A binder for this site has to grip the face of a β-sheet on which small hydrophobic side chains are interspersed with tyrosine, threonine, histidine and arginine. It must cover the nonpolar surface without stranding polar groups, while fitting against a proline-containing loop and a turn with exposed backbone. The target is an intradiol ring-cleavage dioxygenase domain-containing protein from an Acidobacteriota bacterium, and the binder is a 69-residue minibinder.

Target sequence: MMTRIAFLALLLIPTLTYASPSRMKIAADNEPGQRIVITGHVFGVDGKPRSLVMYAYHTDAQGLYNRDAKGVARLHGTLVSGADGFYEIDTIKPAPYPNRNIPAHIHVHLRWDGKDQEEEIRFEGKGASICHLIENRCTVDFRLRRN

Starting binder sequence: STNEVIATAVVKNLVASAKKKGYKPPSKKDFEKLIKIALKNLNEGNDAKLFFGPPEEFKKIMEKYKKKK

Folding the sequences together gives this model.
């Protein structure tokens, strides 16, 4: 049984002191580009919400990964979706690759029970994983596939 | 902390993956060591090491639990 003080503290925590494992900031506030927030829910094969590990990465505002010596994209993050399946990504809109006809996208890995499901969030086209930005926000849901 | 929760979930998933490959579950003490390794990598921004080729320290601990089948 939670006290009223505990509930109020959680509801009143400013963004600077609020920490949540279901939210990640991939691009720091000073990263060049269009700031966006992507939210959504992860659902299991049975359609129920799932808590799982999400790893995401994408290009910068110039369409570059800026990979380190081990091939890791500079703009990346890890979160655990909530018990209700909720997740939030705070970042910039990635640019498409220079000199290629490939739309802008975010790579997403959903991991649970030793499994990995690869997804892409795109910003144009049709499909389940399209982020339709309205005031720099969109909703994208994921559903786990039977393996 | 936030990263401690994430690190725990990451290790549980990595151990589940290892179990599918025939590894025994690690002891509680070693599980806690694996969480510390994962937490260090998350805090340093080295998340990818946990997903695309785990750190050497992680692999060394799990070697004790490898089964021949």
């Amino acid at each position: 049984m939670m006290t009223r003080i505990a509930f109020l503290a959680l509801l009143l925590i400013p963004t600077l002191t609020y920490a949540s494992p279901s939210r990640m900031k991939i691009a720091a506030d000073n990263e060049p580009g269009q700031r966006i927030v992507i939210t959504g829910h992860v659902f299991g094969v049975d359609g129920k919400p799932r808590s799982l590990v999400m790893y995401a990465y994408h290009t910068d505002a110039q369409g570059l990964y800026n990979r380190d010596a081990k091939g890791v994209a500079r703009l990346h993050g890890t979160l655990v979706s909530g018990a209700d399946g909720f997740y939030e990504i705070d970042t910039i809109k990635p640019a498409p690759y220079p000199n290629r006809n490939i739309p802008a996208h975010i790579h997403v890995h959903l991991r649970w029970d030793g499994k990995d499901q690869e997804e892409e969030i795109r910003f144009e086209g049709k499909g389940a994983s399209i982020c339709h930005l309205i005031e720099n926000r969109c909703t994208v849901d994921f559903r786990l596939r039977r393996n | 902390s936030t990263n401690e929760v994430i690190a725990t979930a990451v290790v549980k998933n990595l151990v589940a993956s290892a179990k599918k490959k025939g590894y025994k579950p690690p002891s509680k003490k070693d599980f806690e060591k694996l969480i510390k390794i994962a937490l260090k990598n998350l805090n340093e921004g080295n998340d990818a090491k946990l997903f695309f080729g785990p750190p050497e320290e992680f692999k060394k601990i799990m070697e004790k639990y490898k089964k021949k089948k």

In the starting model, binder helix 1 runs from target Pro21, across Val80 and Val53, to the turn at Asp113 and Gly114. Helix 3 lies against target Tyr55 and its neighbours. All structures and effects on binding described here are computed, not measured, and may be mistaken. Edited positions always belong to the binder.

## Design 1

With Thr2→Val/Val10→Ile, the design is expected to be a stronger binder than the start. Val2 keeps the threonine's contacts with target Ser20 and Pro21 and also reaches Ala19, while Ile10 rests on target Val53 as the valine did. Extra nonpolar surface probably suits these patches, although the two contributions cannot be separated. This becomes the working design.

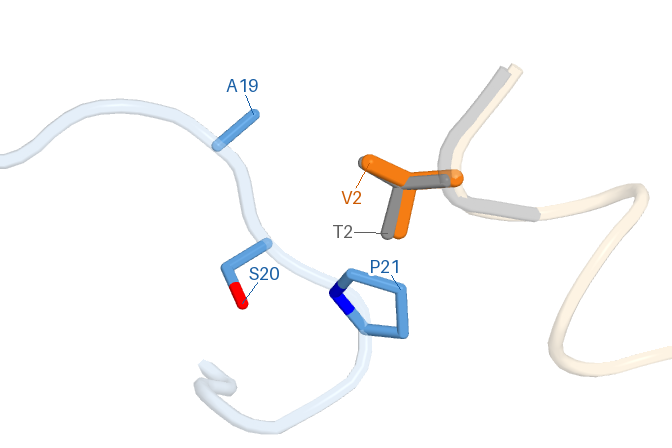
Thr2→Val beside target Ala19, Ser20 and Pro21, with the old side chain in gray, the new one in orange and target residues in blue. Throughout, dashed lines are the polar contacts of just the one model drawn; the description keeps to bonds found in a majority of the models.

## Design 2

Asn13→Arg/Asp47→Pro makes the modelled interface deteriorate sharply, and both edits are dropped. In the working design, Asn13 hydrogen-bonds to the target backbone at Trp112, Asp113 and Gly114, and Asp47 bonds to target His76 and Thr78. The variant cannot be placed reliably on the target. Arginine may be too long for the turn, and proline has no side-chain group that could replace the carboxylate.

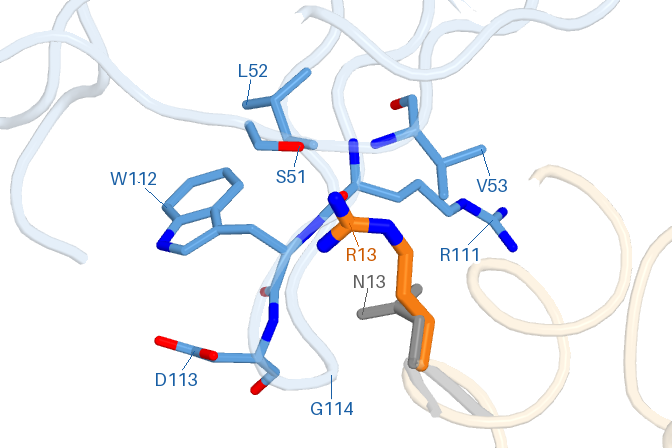
Asn13→Arg, laid onto the earlier design's pose, near target Val53 and Arg111 to Gly114.

## Design 3

Ala9→Leu/Ser17→Met is expected to give a much weaker binder and is not kept. Binder position 9 still touches target Val80, and position 17 still touches target Gly114, so the contacts do not explain the loss. One possibility is that helix 1 lies too close to the target to accommodate one or both larger side chains.

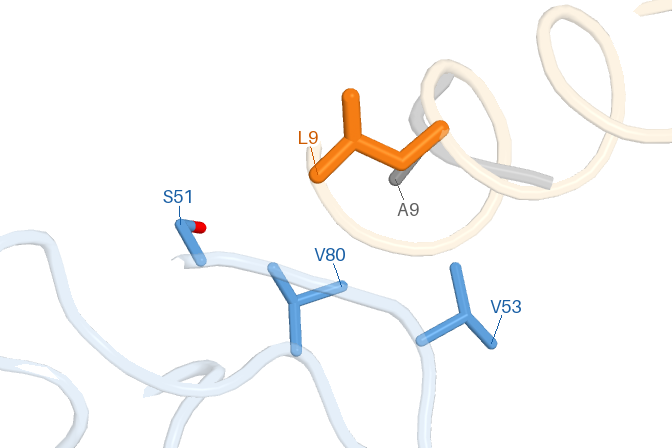
Ala9→Leu with target Ser51, Val53 and Val80.

## Design 4

After Asp47→Asn/Phe51→Trp, the modelled interface deteriorates. Asn47 retains the hydrogen bond to target His76 but loses the one to Thr78. Trp51 gives up the phenylalanine's packing against target Val53, Thr78 and Arg111, stays on Tyr55, and reaches Tyr57 and His109, hydrogen-bonding to the latter. Binder Phe52 loses its contacts with target Tyr55 and His109, suggesting that the indole displaces its neighbour. The working design stands.

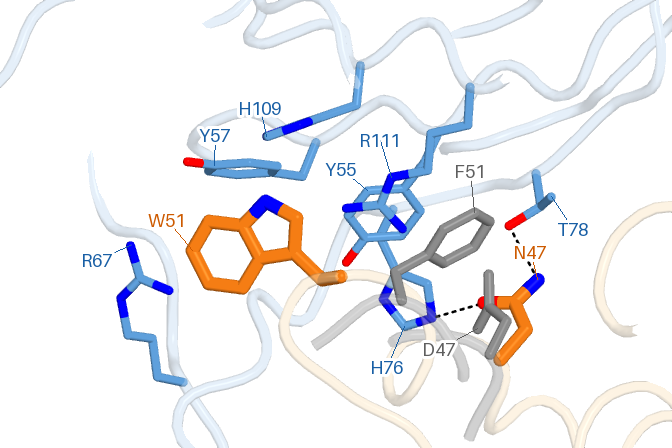
Asp47→Asn/Phe51→Trp among target Tyr55, Tyr57, His76, Thr78, His109 and Arg111.

## Design 5

The Val2→Ser/Ile6→Leu variant is expected to be a far weaker binder and is set aside. Ser2 makes no lasting contact where valine covered target Ala19 to Pro21, and Leu6 leaves target Pro21 and Val80 to lie on Thr78 and Leu79. The binder shifts, and its Asn13 loses contact with target Arg111 and its bond to Asp113. Packing at the start of helix 1 may therefore help align the whole helix.

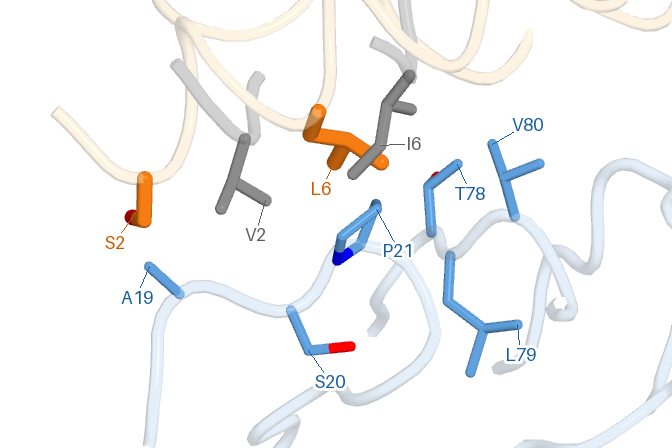
Val2→Ser/Ile6→Leu with target Ala19 to Pro21 and Thr78 to Val80.

## Design 6

Ala16→Leu/Phe52→Leu causes the modelled interface to deteriorate, so neither edit is retained. Leu16 touches target Asp113 just as alanine did. Leu52, however, only grazes target Val72, whereas the phenyl ring lay against Tyr55 and His109, and binder Phe51 also loses Tyr55. Lost aromatic packing is a likely cause, though added bulk at position 16 could contribute.

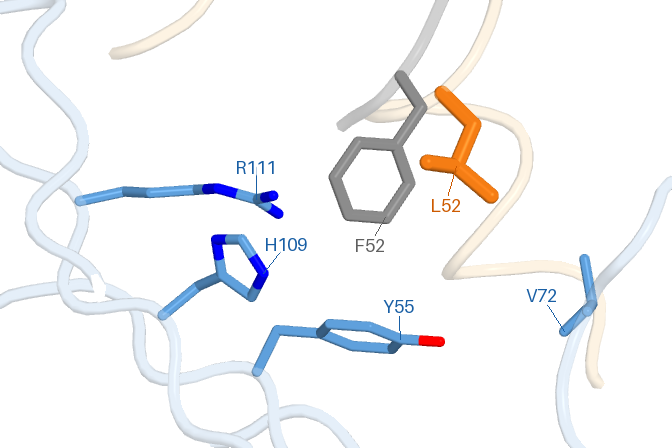
Phe52→Leu with target Tyr55, Val72, His109 and Arg111.

## Design 7

With Ala16→Val alone, the modelled interface deteriorates severely. Valine touches target Gly114 as well as Asp113, but the binder moves: its Asn13 comes off target Arg111, its Ser17 comes off Gly114, and its Gly45 loses a backbone hydrogen bond to His76. A β-branched side chain, already less suited to a helix than alanine, seems to fit poorly against this turn. Alanine stays.

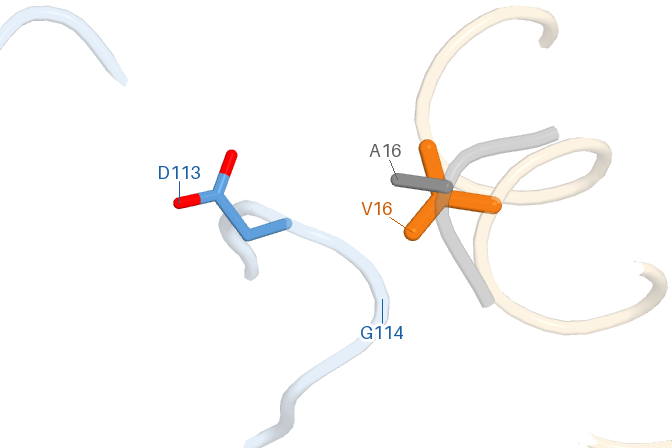
Ala16→Val next to target Asp113 and Gly114.

## Design 8

Phe51→Leu is expected to yield a stronger binder and enters the working design. Leu51 keeps the packing against target Tyr55 and Arg111 and the backbone hydrogen bond to Arg111, but no longer reaches Val53 or Thr78. Binder Ile6 also leaves Thr78, and binder Gly45 loses its bond to His76. These losses do not account for the gain; the smaller side chain may simply sit more comfortably on the sheet.

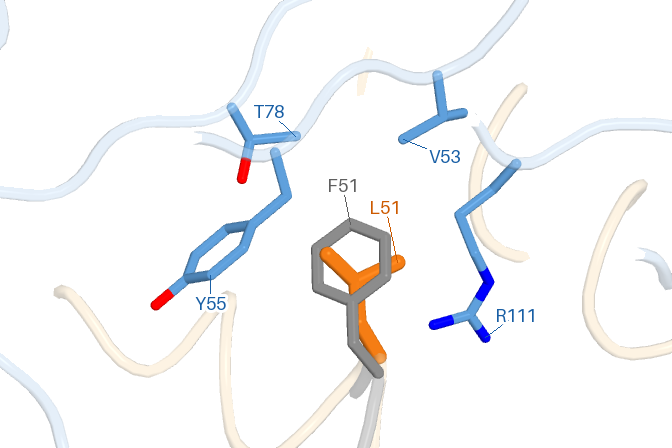
Phe51→Leu with target Val53, Tyr55, Thr78 and Arg111.

## Design 9

On introducing Ala16→His/Ala48→Trp, the modelled interface deteriorates greatly, and both alanines are retained. His16 still touches target Asp113 and adds a hydrogen bond to its backbone, while Trp48 meets target Tyr55 and Val72 as alanine did. The contacts give no clear reason for the result. Crowding at either position is plausible and would agree with the earlier substitutions of Ala16.

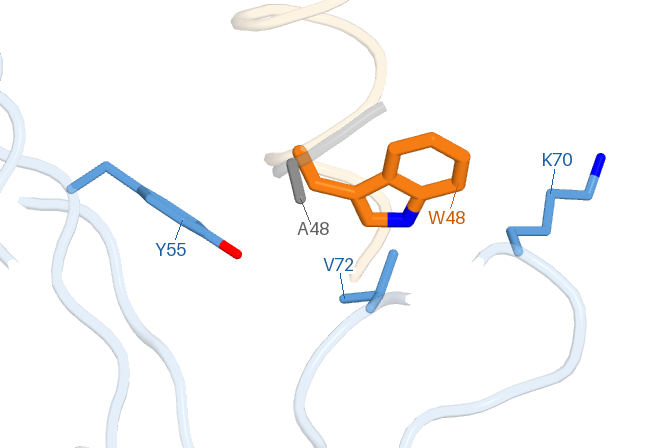
Ala48→Trp with target Tyr55, Lys70 and Val72.

## Design 10

Lys20→Met/Gly45→Leu is expected to produce a much weaker binder and is discarded. Met20 rests on target Gly114 but cannot donate the lysine's hydrogen bond to the Asp113 backbone. Leu45 finds no stable partner, whereas glycine brushed target His76. The binder repositions, and its Asp47 loses the bonds to target His76 and Thr78. Either the missing donor or the loss of a flexible loop glycine could be responsible.

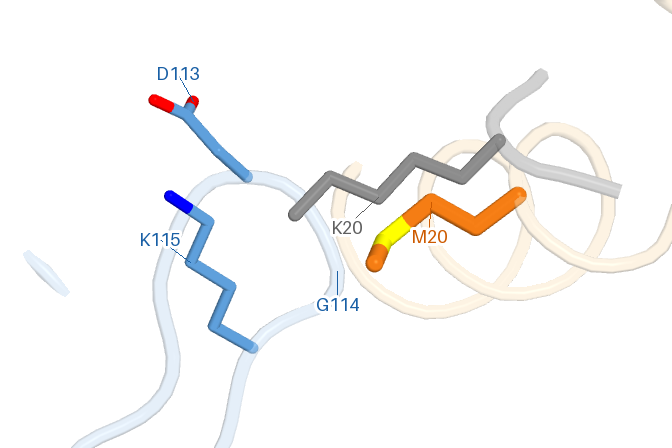
Lys20→Met beside target Asp113, Gly114 and Lys115.

## Design 11

With Asn13→Tyr/Lys20→Asn, the modelled interface improves, and both edits join the working design. Tyr13 extends the packing on target Arg111 and Trp112 to Gly114 and Lys115, trading the asparagine's hydrogen bonds for one to the Lys115 backbone. Asn20 preserves the bond to the target Asp113 backbone while removing a positive charge near Lys115. Binder Phe52 also gains contact with target Arg111. Broader coverage of the turn and reduced repulsion may both help.

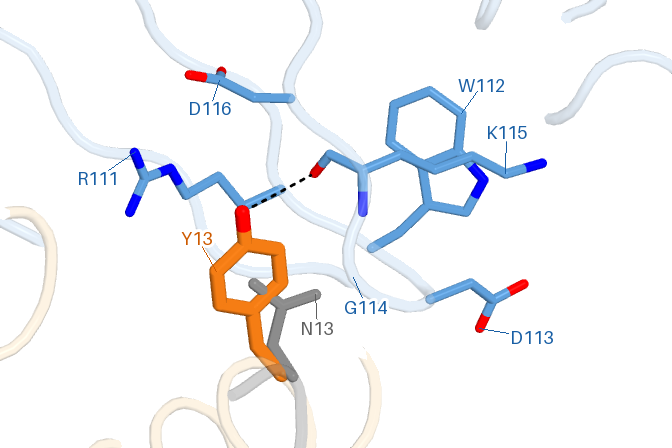
Asn13→Tyr against target Arg111 to Asp116.

## Design 12

The design carrying Tyr13→Asn/Phe52→Tyr is expected to be a far weaker binder and is not adopted. Asn13 recovers its former hydrogen bonds but surrenders the ring's packing on target Gly114 and Lys115. Tyr52 remains on target Tyr55 and Arg111, with a hydrogen bond replacing its packing on His109. The polar contacts apparently fail to repay the lost packing, though the cost cannot be assigned to one edit.

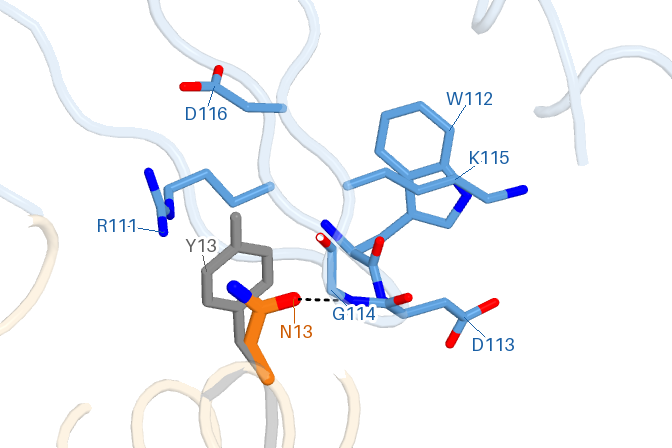
Tyr13→Asn against target Arg111 to Asp116.

## Design 13

Following Ile6→Val/Ser17→Glu, the modelled interface deteriorates. Where serine simply touched target Gly114, Glu17 forms a salt bridge with Arg111 and hydrogen bonds to the Asp113 and Gly114 backbone. Val6 exchanges target Pro21 and Val80 for Thr78. The binder settles differently, with its Val2 leaving target Ser20 and Pro21 and its Ile10 leaving Val53. The new interactions seem not to offset this disturbance of helix 1, and the working design is unchanged.

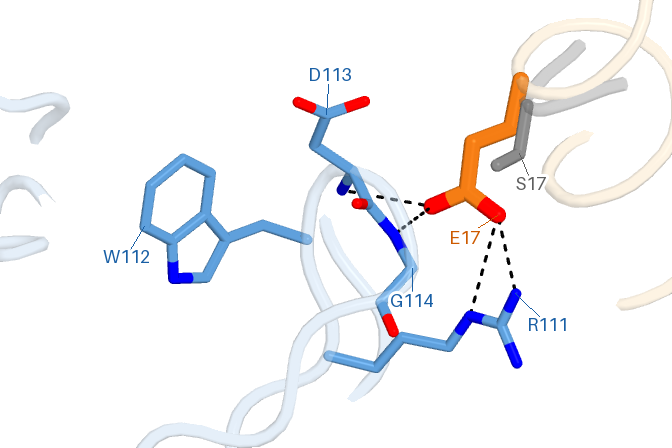
Ser17→Glu near target Arg111 to Gly114, with the old binder laid onto the new pose.

## Design 14

Tyr13→Ser/Lys49→Pro is expected to make a weaker binder and is left behind. Ser13 only skims target Arg111 and Gly114, lacking the tyrosine's broad packing and its bond to the Lys115 backbone. Pro49 meets target Lys70 and Val72, where lysine had no persistent partner. Loss of the ring probably outweighs that gain, and proline may also strain helix 3.

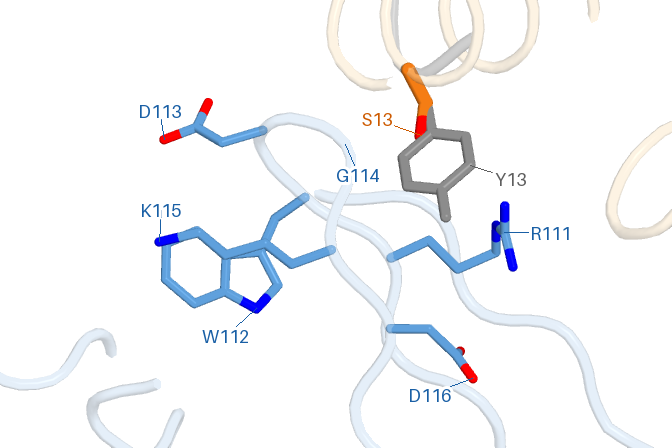
Tyr13→Ser with target Arg111 to Asp116.

## Design 15

With Ala9→Leu/Asp47→Ala, the modelled interface deteriorates drastically, and neither edit is carried forward. No dependable binding geometry emerges. Alanine cannot make the aspartate's hydrogen bonds to target His76 and Thr78, and leucine adds bulk where Ala9 met target Val80. Because Leu9 also featured in the large loss of design 3, the missing carboxylate need not be the only cause.

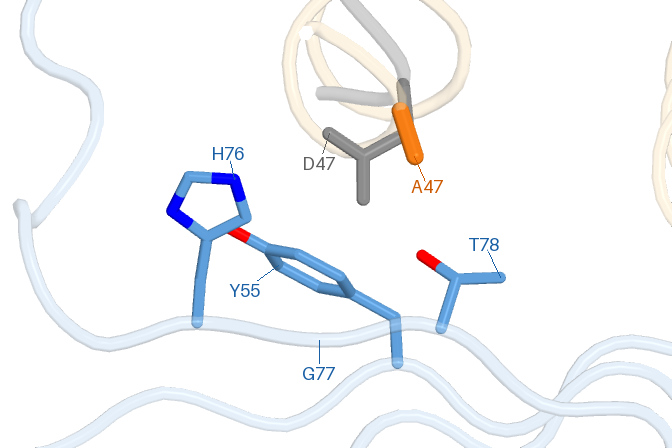
Asp47→Ala with target Tyr55, His76, Gly77 and Thr78.

## Design 16

Val5→Glu/Tyr13→Leu is expected to give a much weaker binder, leaving the working design in place. The variant's position on the target is too uncertain for contacts to be assigned. Glutamate puts a charge where valine covered target Pro21, and leucine lacks both the flat ring and the hydroxyl with which Tyr13 engaged the target's turn. Either change could loosen helix 1.

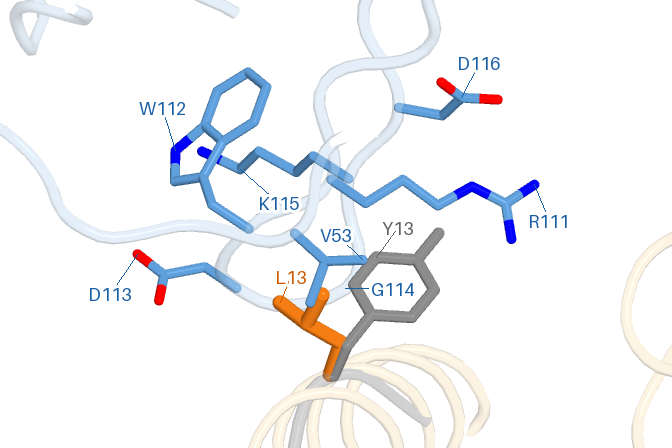
Tyr13→Leu, laid onto the earlier design's pose, near target Val53 and Arg111 to Asp116.

## Design 17

After Asn20→Tyr, predicted binding is essentially unchanged. Tyr20 maintains the hydrogen bond to the target Asp113 backbone and adds packing on Gly114 and Lys115, with no evident benefit. The position seems to tolerate neutral hydrogen-bond donors of quite different sizes. The working design keeps Asn20.

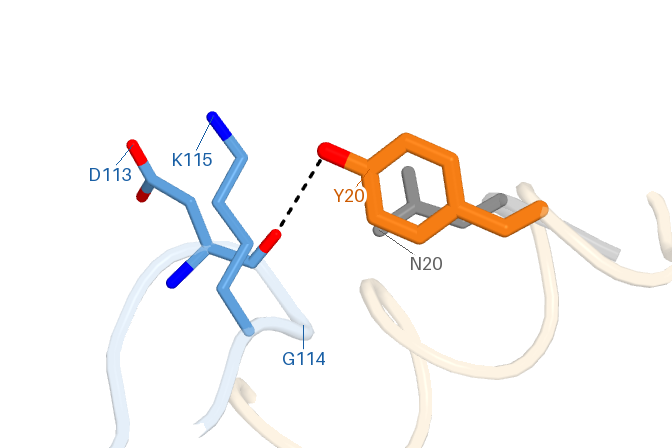
Asn20→Tyr beside target Asp113, Gly114 and Lys115.

## The resulting binder

The best design overall is design 11, which carries Thr2→Val/Val10→Ile/Asn13→Tyr/Lys20→Asn/Phe51→Leu. It is expected to be a much stronger binder than the start, and its interface is modelled with confidence.

Final binder sequence: SVNEVIATAIVKYLVASAKNKGYKPPSKKDFEKLIKIALKNLNEGNDAKLLFGPPEEFKKIMEKYKKKK

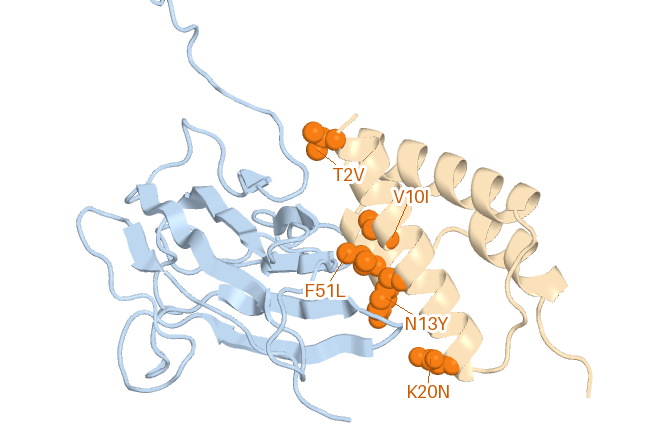
The whole final complex, with the target in pale blue, the binder in pale orange and side chains that differ from the start as orange spheres.

## What the predictions favor

Along binder helix 1, the predictions favor a nonpolar stripe of Val2, Val5, Ile6, Ala9 and Ile10 over target Pro21, Val80 and Val53. At the target's turn, they favor a tyrosine at binder position 13, which both packs and bonds to the backbone, together with a neutral hydrogen-bond donor at position 20. Between them, position 16 is best left as alanine.

On binder helix 3, the favored arrangement is Asp47 bonded to target His76 and Thr78, leucine in preference to an aromatic residue at position 51, and Phe52 against target Tyr55, His109 and Arg111.

The predictions argue against enlarging binder positions 9, 16, 17, 45 and 48, placing polar side chains against target Pro21, or replacing Asp47 or the rings at positions 13 and 52. Only positions 16, 20 and 51 are tested by single edits, so the other preferences are inferred from pairs. Throughout, an added hydrogen bond or salt bridge is no guarantee of a better modelled interface, and the favored side chains are those that let both helices stay seated together.